Mutating a minibinder against a Verrucomicrobiota acyl-CoA thioesterase

The target was an acyl-CoA thioesterase from Verrucomicrobiota.

Target sequence: MEASIKIKVPFYDLDPMNVVWHGNYVKYFEQARCALLNELQFNYPEMAKMGYAFPVVKMEVKYIRPSEFEQEILVKAKLVDSENYLHVKYLITDAVTGAKICEAQTKQMCVSLTKKTSYFELPTEVLKKLKSI

Starting binder sequence: SGLSDFTLEDLEELFFNIGFFELREDFPDYSDEEYEDTLSEELEENEDEISAFHNAIQSSDGGESRRFVFVFPLELKDGTIVKFVIEFVI

Backbone model:
Amino acid sequence: MEASIKIKVPFYDLDPMNVVWHGNYVKYFEQARCALLNELQFNYPEMAKMGYAFPVVKMEVKYIRPSEFEQEILVKAKLVDSENYLHVKYLITDAVTGAKICEAQTKQMCVSLTKKTSYFELPTEVLKKLKSI
Amino acid sequence: SGLSDFTLEDLEELFFNIGFFELREDFPDYSDEEYEDTLSEELEENEDEISAFHNAIQSSDGGESRRFVFVFPLELKDGTIVKFVIEFVI
Repeated sequence: MEASIKIKVPFYDLDPMNVVWHGNYVKYFEQARCALLNELQFNYPEMAKMGYAFPVVKMEVKYIRPSEFEQEILVKAKLVDSENYLHVKYLITDAVTGAKICEAQTKQMCVSLTKKTSYFELPTEVLKKLKSI
Repeated sequence: SGLSDFTLEDLEELFFNIGFFELREDFPDYSDEEYEDTLSEELEENEDEISAFHNAIQSSDGGESRRFVFVFPLELKDGTIVKFVIEFVI
């Protein structure tokens, strides 16, 4: 399962070198992840209805090329099979040229809002939501 | 119900449990007991920051998706810094 969004880089995402400040890529990942989770009908409101929260507990980012003001970038989020995490990989490319800008991944743990504890292994009902087949 | 029902102690225990599983590889030279003690001591020493995160959860309004980030540097015996990071999106 994967989803993509297109972003036109706003001025306020730039650092003093006039490229996207590296921390702002995390917001782009979040937007793409929300699009992916919407396709699965398992976004944050659905998680909360099931009694779960999914904090991000690990993130890895590889910065390949900078991006600039008003550059159009394509942010793809892909679900990775996992028994332990909600695991998502990201690829950011220039929307016109296809050049790679950034690669990343996030891992989110399942937290029970009722038991107030984290799960090392994903609950079966969560696995069913993530495995649409 | 919800994350707003967590007490400060609930959050401390949650953060300990997350850190216990996620940071173990960053402490290769520690025994399991030494690692657990180190993690527990560092979280206790930074209780004010966990309290600030707790307060941020309590003061959130509805409308837009909100991102809450907790960042907590852990210092090893040799002076190495390991960053414990948790991000909630609610």

All structures and binding outcomes described here came from computation, and none was measured.

Variant 1 made the mutations F6Y and F88M in the starting binder, which served as the initial reference. F6, in the loop before helix 1, lay against target L113 and K116, while F88, on strand 2, rested on target A53 and P55. The calculation disfavored the pair. The variant could not be placed reliably on the target, so its contacts were unknown. Burying a hydroxyl at position 6 or losing the flat ring at 88 could each have been costly.

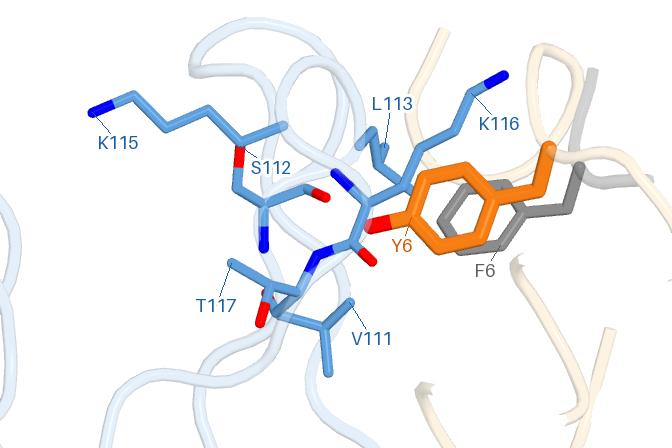
F6Y near target L113 and K116, with the variant laid onto the earlier pose, the old side chain in gray, the new one in orange and target residues in blue. Only one of the repeated predictions is pictured each time, with dashes for its possible hydrogen bonds; some don't hold up in repeat predictions, and the text doesn't count them.

Variant 2 combined F6Y with I86M. Binder I86, on strand 2, touched target P55. Computed binding went down, and no dependable binding mode emerged. The recurrence of F6Y cast suspicion on tyrosine, although exchanging a branched, strand-favoring isoleucine for flexible methionine may also have mattered.

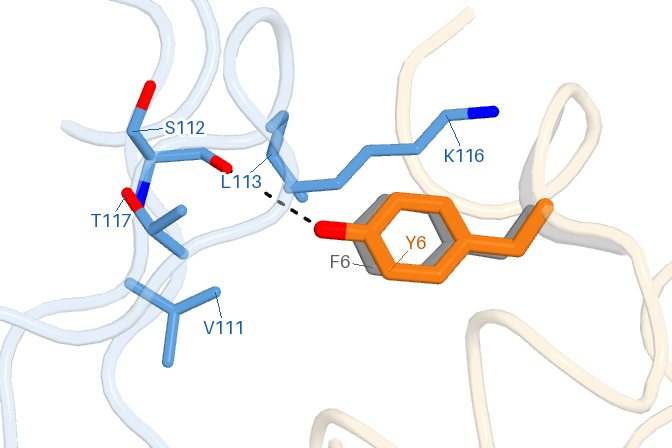
F6Y with target V111, S112, L113, K116 and T117.

Variant 3 carried L14M and I86R. L14, on helix 1, sat against target V111, T117 and S118, and I86 lay beside target P55. These mutations were predicted to weaken binding, and the binder's position was uncertain. Arginine plausibly made a poor partner for the nonpolar proline ring, but its effect could not be separated from that of methionine.

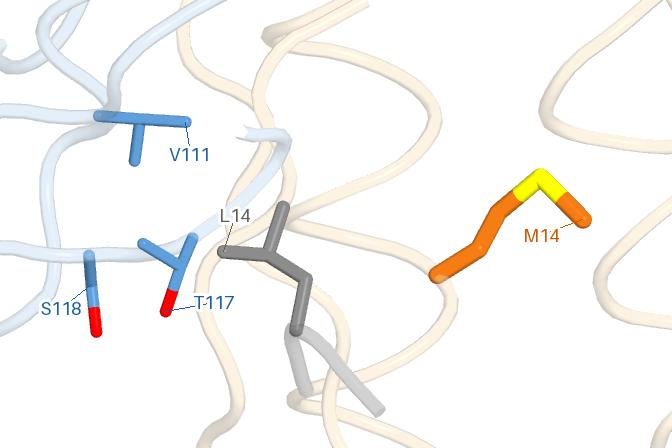
L14M near target V111, T117 and S118, with the variant laid onto the earlier pose.

Variant 4 introduced F6H and L14F, replacing the phenylalanine next to target L113 and K116 and the leucine next to target V111, T117 and S118. The predicted effect was negative. With no trustworthy model of the complex, the cause remained a guess: histidine may have been too polar for the first site, or phenylalanine too bulky for the second.

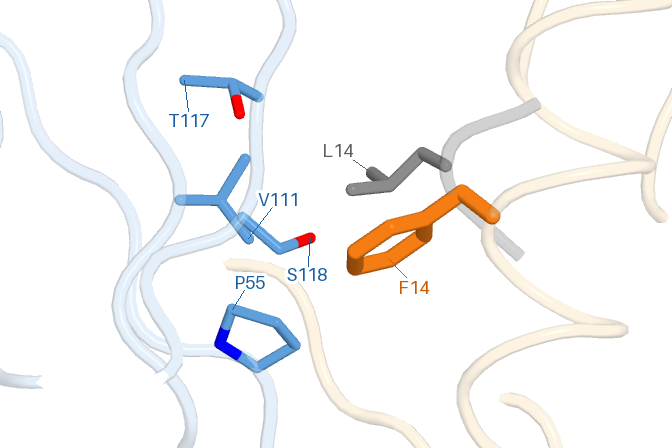
L14F with target P55, V111, T117 and S118.

Variant 5 paired L14F with N17H. Both sat on helix 1, where L14 touched the target's V111, T117 and S118 and N17 formed a hydrogen bond to its T117. The combination was predicted to destabilize the complex, and the docking was again unresolved. Two rings about a helical turn apart might have crowded this target loop.

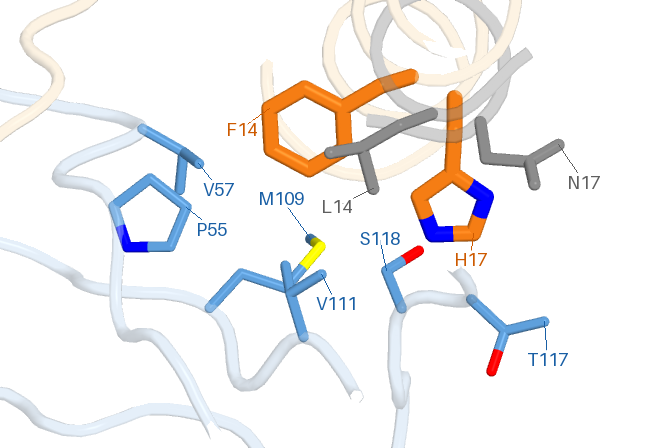
L14F and N17H with target V111, T117, S118 and nearby residues.

Variant 6 changed strand 2 through E87M and V89A. Binder E87 touched target V56 and was hydrogen-bonded to it backbone to backbone, while V89 contacted target Y44. Computed binding was essentially unchanged, so the reference stayed. M87 kept both interactions with V56, consistent with a main-chain bond needing no particular side chain. A89 no longer reached Y44 and only grazed target E30. Either that loss cost little or methionine offset it.

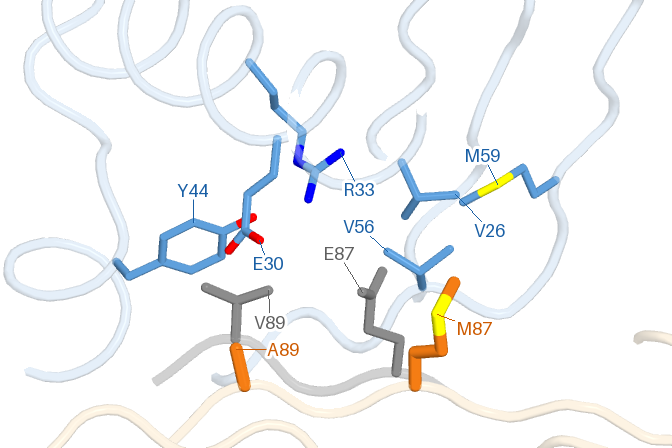
E87M and V89A with target E30, Y44, V56 and nearby residues.

Variant 7 contained F6K and E22L. F6 was the loop's contact with target L113 and K116. E22, on helix 1, lay against target V57, Y85 and M109 and accepted a hydrogen bond from Y85. This variant was disfavored by the calculation and had no well-defined placement. Lysine would have removed a hydrophobic ring and brought positive charge near K116, while leucine could not have kept the hydrogen bond.

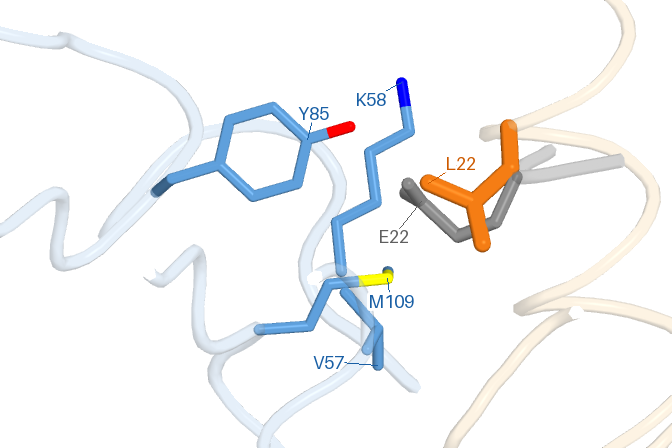
E22L with target V57, K58, Y85 and M109.

Variant 8 joined D10E to E22L. Binder D10, on helix 1, lay against target K116 and formed a salt bridge with it, and E22 had its contacts with target V57, Y85 and M109. The pair was predicted to strengthen binding, and both mutations entered the reference. E10 preserved the salt bridge. L22 settled against V57, while binder E25 now touched Y85 and took over the hydrogen bond. A likely reading was that leucine suited the nonpolar valine and a neighboring glutamate could satisfy the tyrosine hydroxyl. Since E22L was accepted here, F6K became the stronger suspect in variant 7.

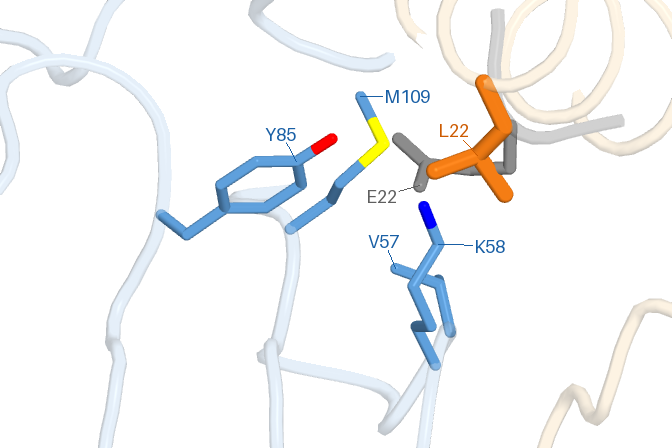
The E22L site with target V57, K58, Y85 and M109 around it.

Variant 9 replaced two phenylalanines through F21L and F88L. In the new reference, F21 on helix 1 touched target M109 and F120, and F88 touched target P55. The calculation disfavored this variant. L21 retained both partners, whereas L88 made no lasting contact with the target. That pointed tentatively to position 88, where a broad aromatic face may have covered the proline better than leucine could.

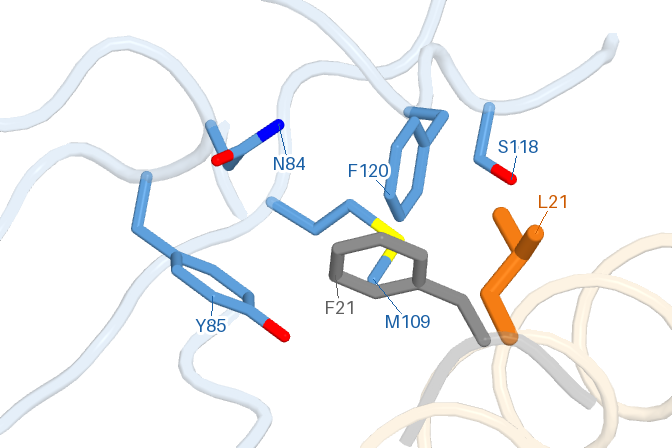
F21L with target M109, F120 and nearby residues.

Variant 10 brought in S65L and V89I. Binder S65, in a loop, had no persistent target contact, and V89 only brushed target E30 in this reference. Computed binding went up by a large margin, and the variant became the reference. L65 lay against target Y44 and P45, and I89 also reached Y44. Elsewhere, binder I86 gained contact with target P55, and binder E87 came close to the like-charged target E30. The two mutations probably helped by covering the tyrosine and proline with hydrophobic side chains, though their separate shares were unknown.

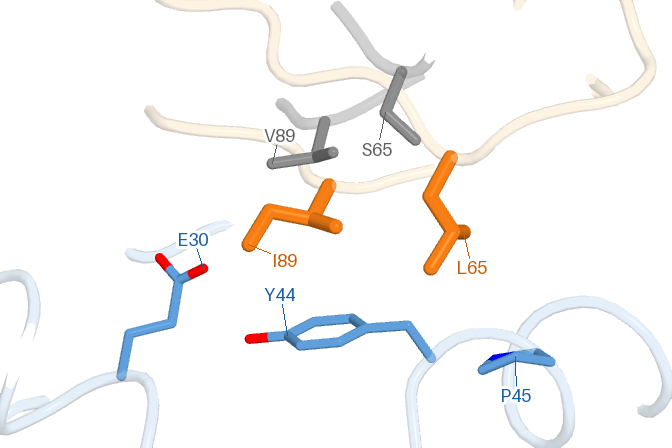
S65L and V89I with target E30, Y44 and P45, the old binder laid onto the new pose.

Variant 11 enlarged neighboring helix residues with F21W and L22F. F21 contacted target M109 and F120, and L22 now contacted target V57 and K58. The predicted effect was strongly negative. W21 kept its partners, but F22 touched only K58. Binder E25 lost a salt bridge to target K58, L65 came away from target Y44 and P45, and I89 picked up contact with target E30. These distant changes suggested that the added bulk had shifted the binder as a whole.

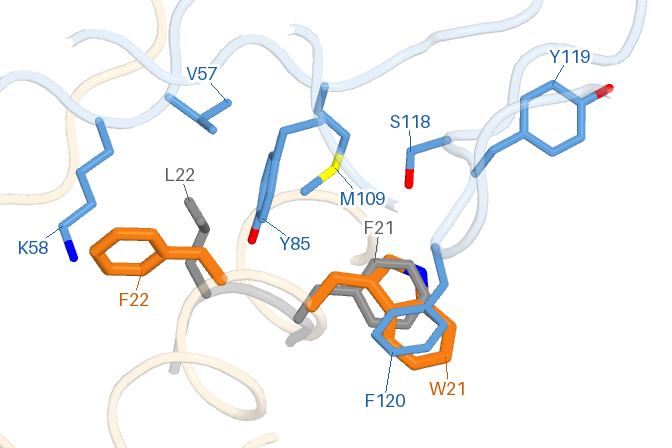
F21W and L22F with target V57, K58, M109, F120 and nearby residues.

Variant 12 reversed two charges with E10R and E87R. Binder E10 formed the salt bridge with target K116, and E87 sat near target E30 while its backbone bonded to target V56. Binding was predicted to weaken sharply, and no credible arrangement of the complex was found. Arginine at 87 might in principle have paired with E30, but at 10 it would have turned attraction to K116 into repulsion, a plausible though unisolated cause.

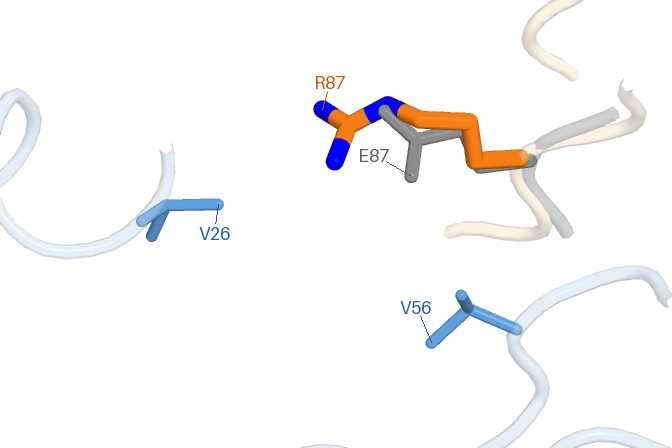
E87R with target V26 and V56.

Variant 13 made N17H and D26E on helix 1. In this reference N17 had only glancing contact with target T117 and S118, and D26 formed a salt bridge with target K58. Computed binding went down. Yet H17 gained hydrogen bonds to target S118, including its backbone, and touched S118 and F120, while E26 kept the salt bridge. Binder E25, however, lost its own bridge to K58, and L65 lost target P45. The local gains apparently did not repay the disturbance of established contacts.

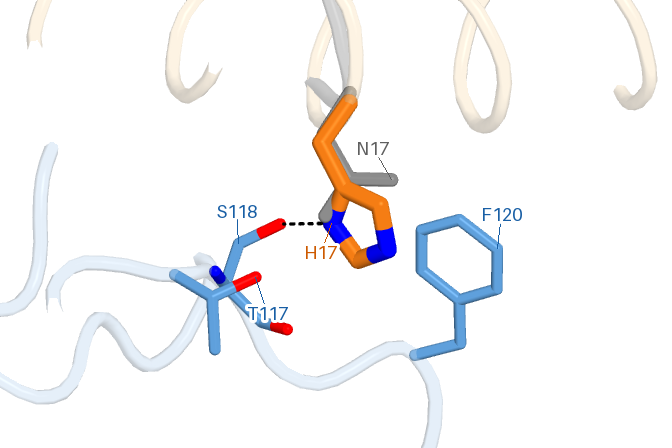
N17H with target T117, S118 and F120.

Variant 14 applied I86R and F88I to strand 2. I86 rested on target P55 and V57, and F88 on target A53 and P55. The mutations were predicted to destabilize the complex severely, leaving the binder without a reliable placement. Each position had now changed only in disfavored variants, consistent with this nonpolar patch preferring the original isoleucine and aromatic ring.

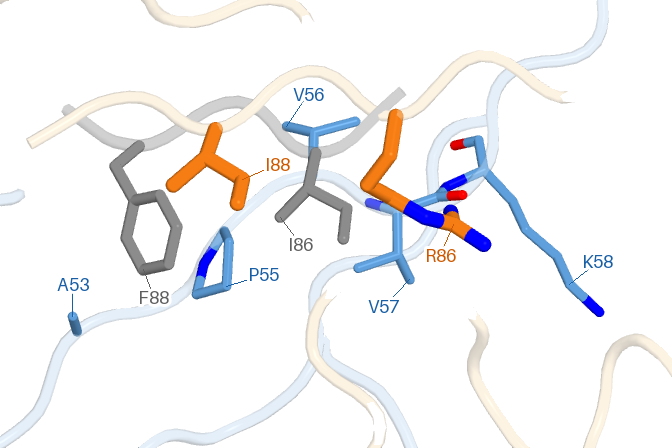
I86R and F88I near target A53, P55 and V57, with the variant laid onto the earlier pose.

Variant 15 combined E10D, a return to the starting residue, with F21V. Binder E10 was paired with target K116, and F21 touched target M109 and F120. The calculation favored the variant, and both mutations were carried into the reference. D10 kept the salt bridge, and V21 still reached M109 and F120, so the contacts did not explain the gain. Either acid evidently served at 10. A smaller residue at 21 may have let the helix sit more comfortably, which would fit the tryptophan result and, if F88L caused the loss in variant 9, the leucine result too.

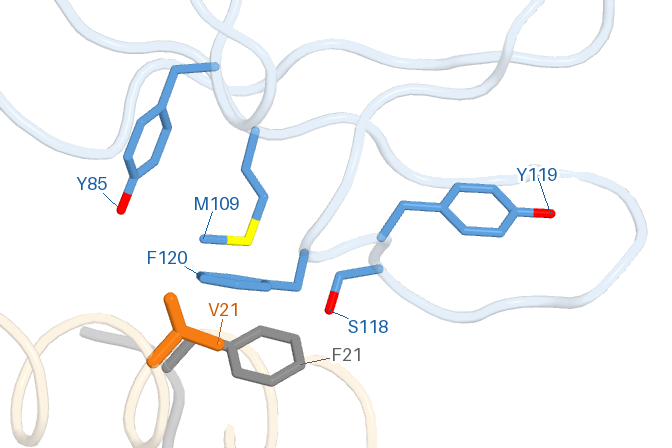
F21V with target M109, F120 and nearby residues.

Variant 16 carried E75K and E87M. Binder E75, on strand 1, made no sustained target contact, and E87 lay near target E30 with its backbone bonded to target V56. Computed binding fell steeply. K75 also stayed off the target, and M87 kept the backbone bond, touched V56 and removed the like-charge pairing. Nothing in these contacts accounted for the drop. E87M had been part of a neutral variant earlier, which hinted at an indirect effect of E75K, but the reference had changed since then.

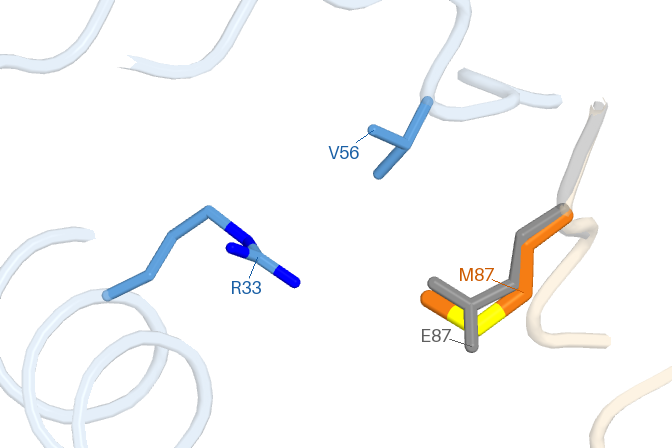
E87M with target R33 and V56.

The best design overall was variant 15, predicted to bind far better than the start and with a confidently modelled interface. Its net mutations were F21V, E22L, S65L and V89I.

Final binder sequence: SGLSDFTLEDLEELFFNIGFVLLREDFPDYSDEEYEDTLSEELEENEDEISAFHNAIQSSDGGELRRFVFVFPLELKDGTIVKFVIEFII

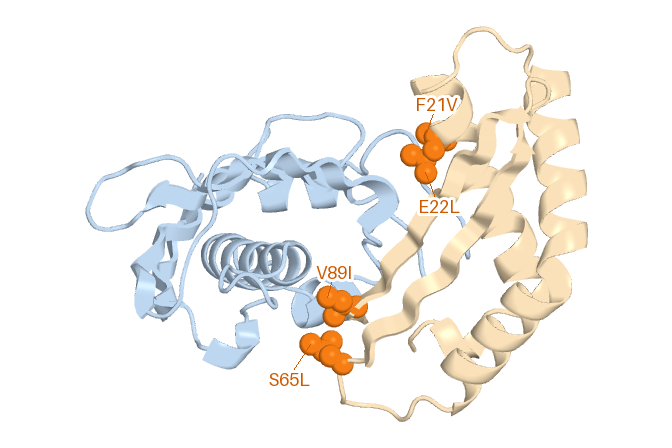
The final complex, with the target in pale blue, the binder in pale orange and side chains that differ from the start as orange spheres.

The predictions favored hydrophobic coverage of several target patches, with the caveat that every mutation was tried in a pair. The largest gain came with leucine at binder position 65 and isoleucine at 89, around target Y44 and P45. Binder I86 and F88 covered target P55, and the backbone of residue 87 bonded to target V56. Along helix 1, moderately sized nonpolar residues were preferred: L14 against target V111, I18 and V21 against target M109, with V21 also reaching F120, and L22 against target V57. In the preceding loop, phenylalanine at 6 suited target L113 and K116.

Charged contacts complemented these patches. The favored designs kept an acid at binder position 10 for target K116. In the final model, binder E25 and D26 paired with target K58, E25 also engaged target K107 and Y85, and binder R67 paired with target E30. The predictions argued against polar replacements at binder position 6, arginine at 10 or 86, loss of the ring at 88, and added bulk at 14, 17, 21 or 22. They also cautioned against assuming that a new hydrogen bond helps, or that a charge reversal away from the interface is harmless.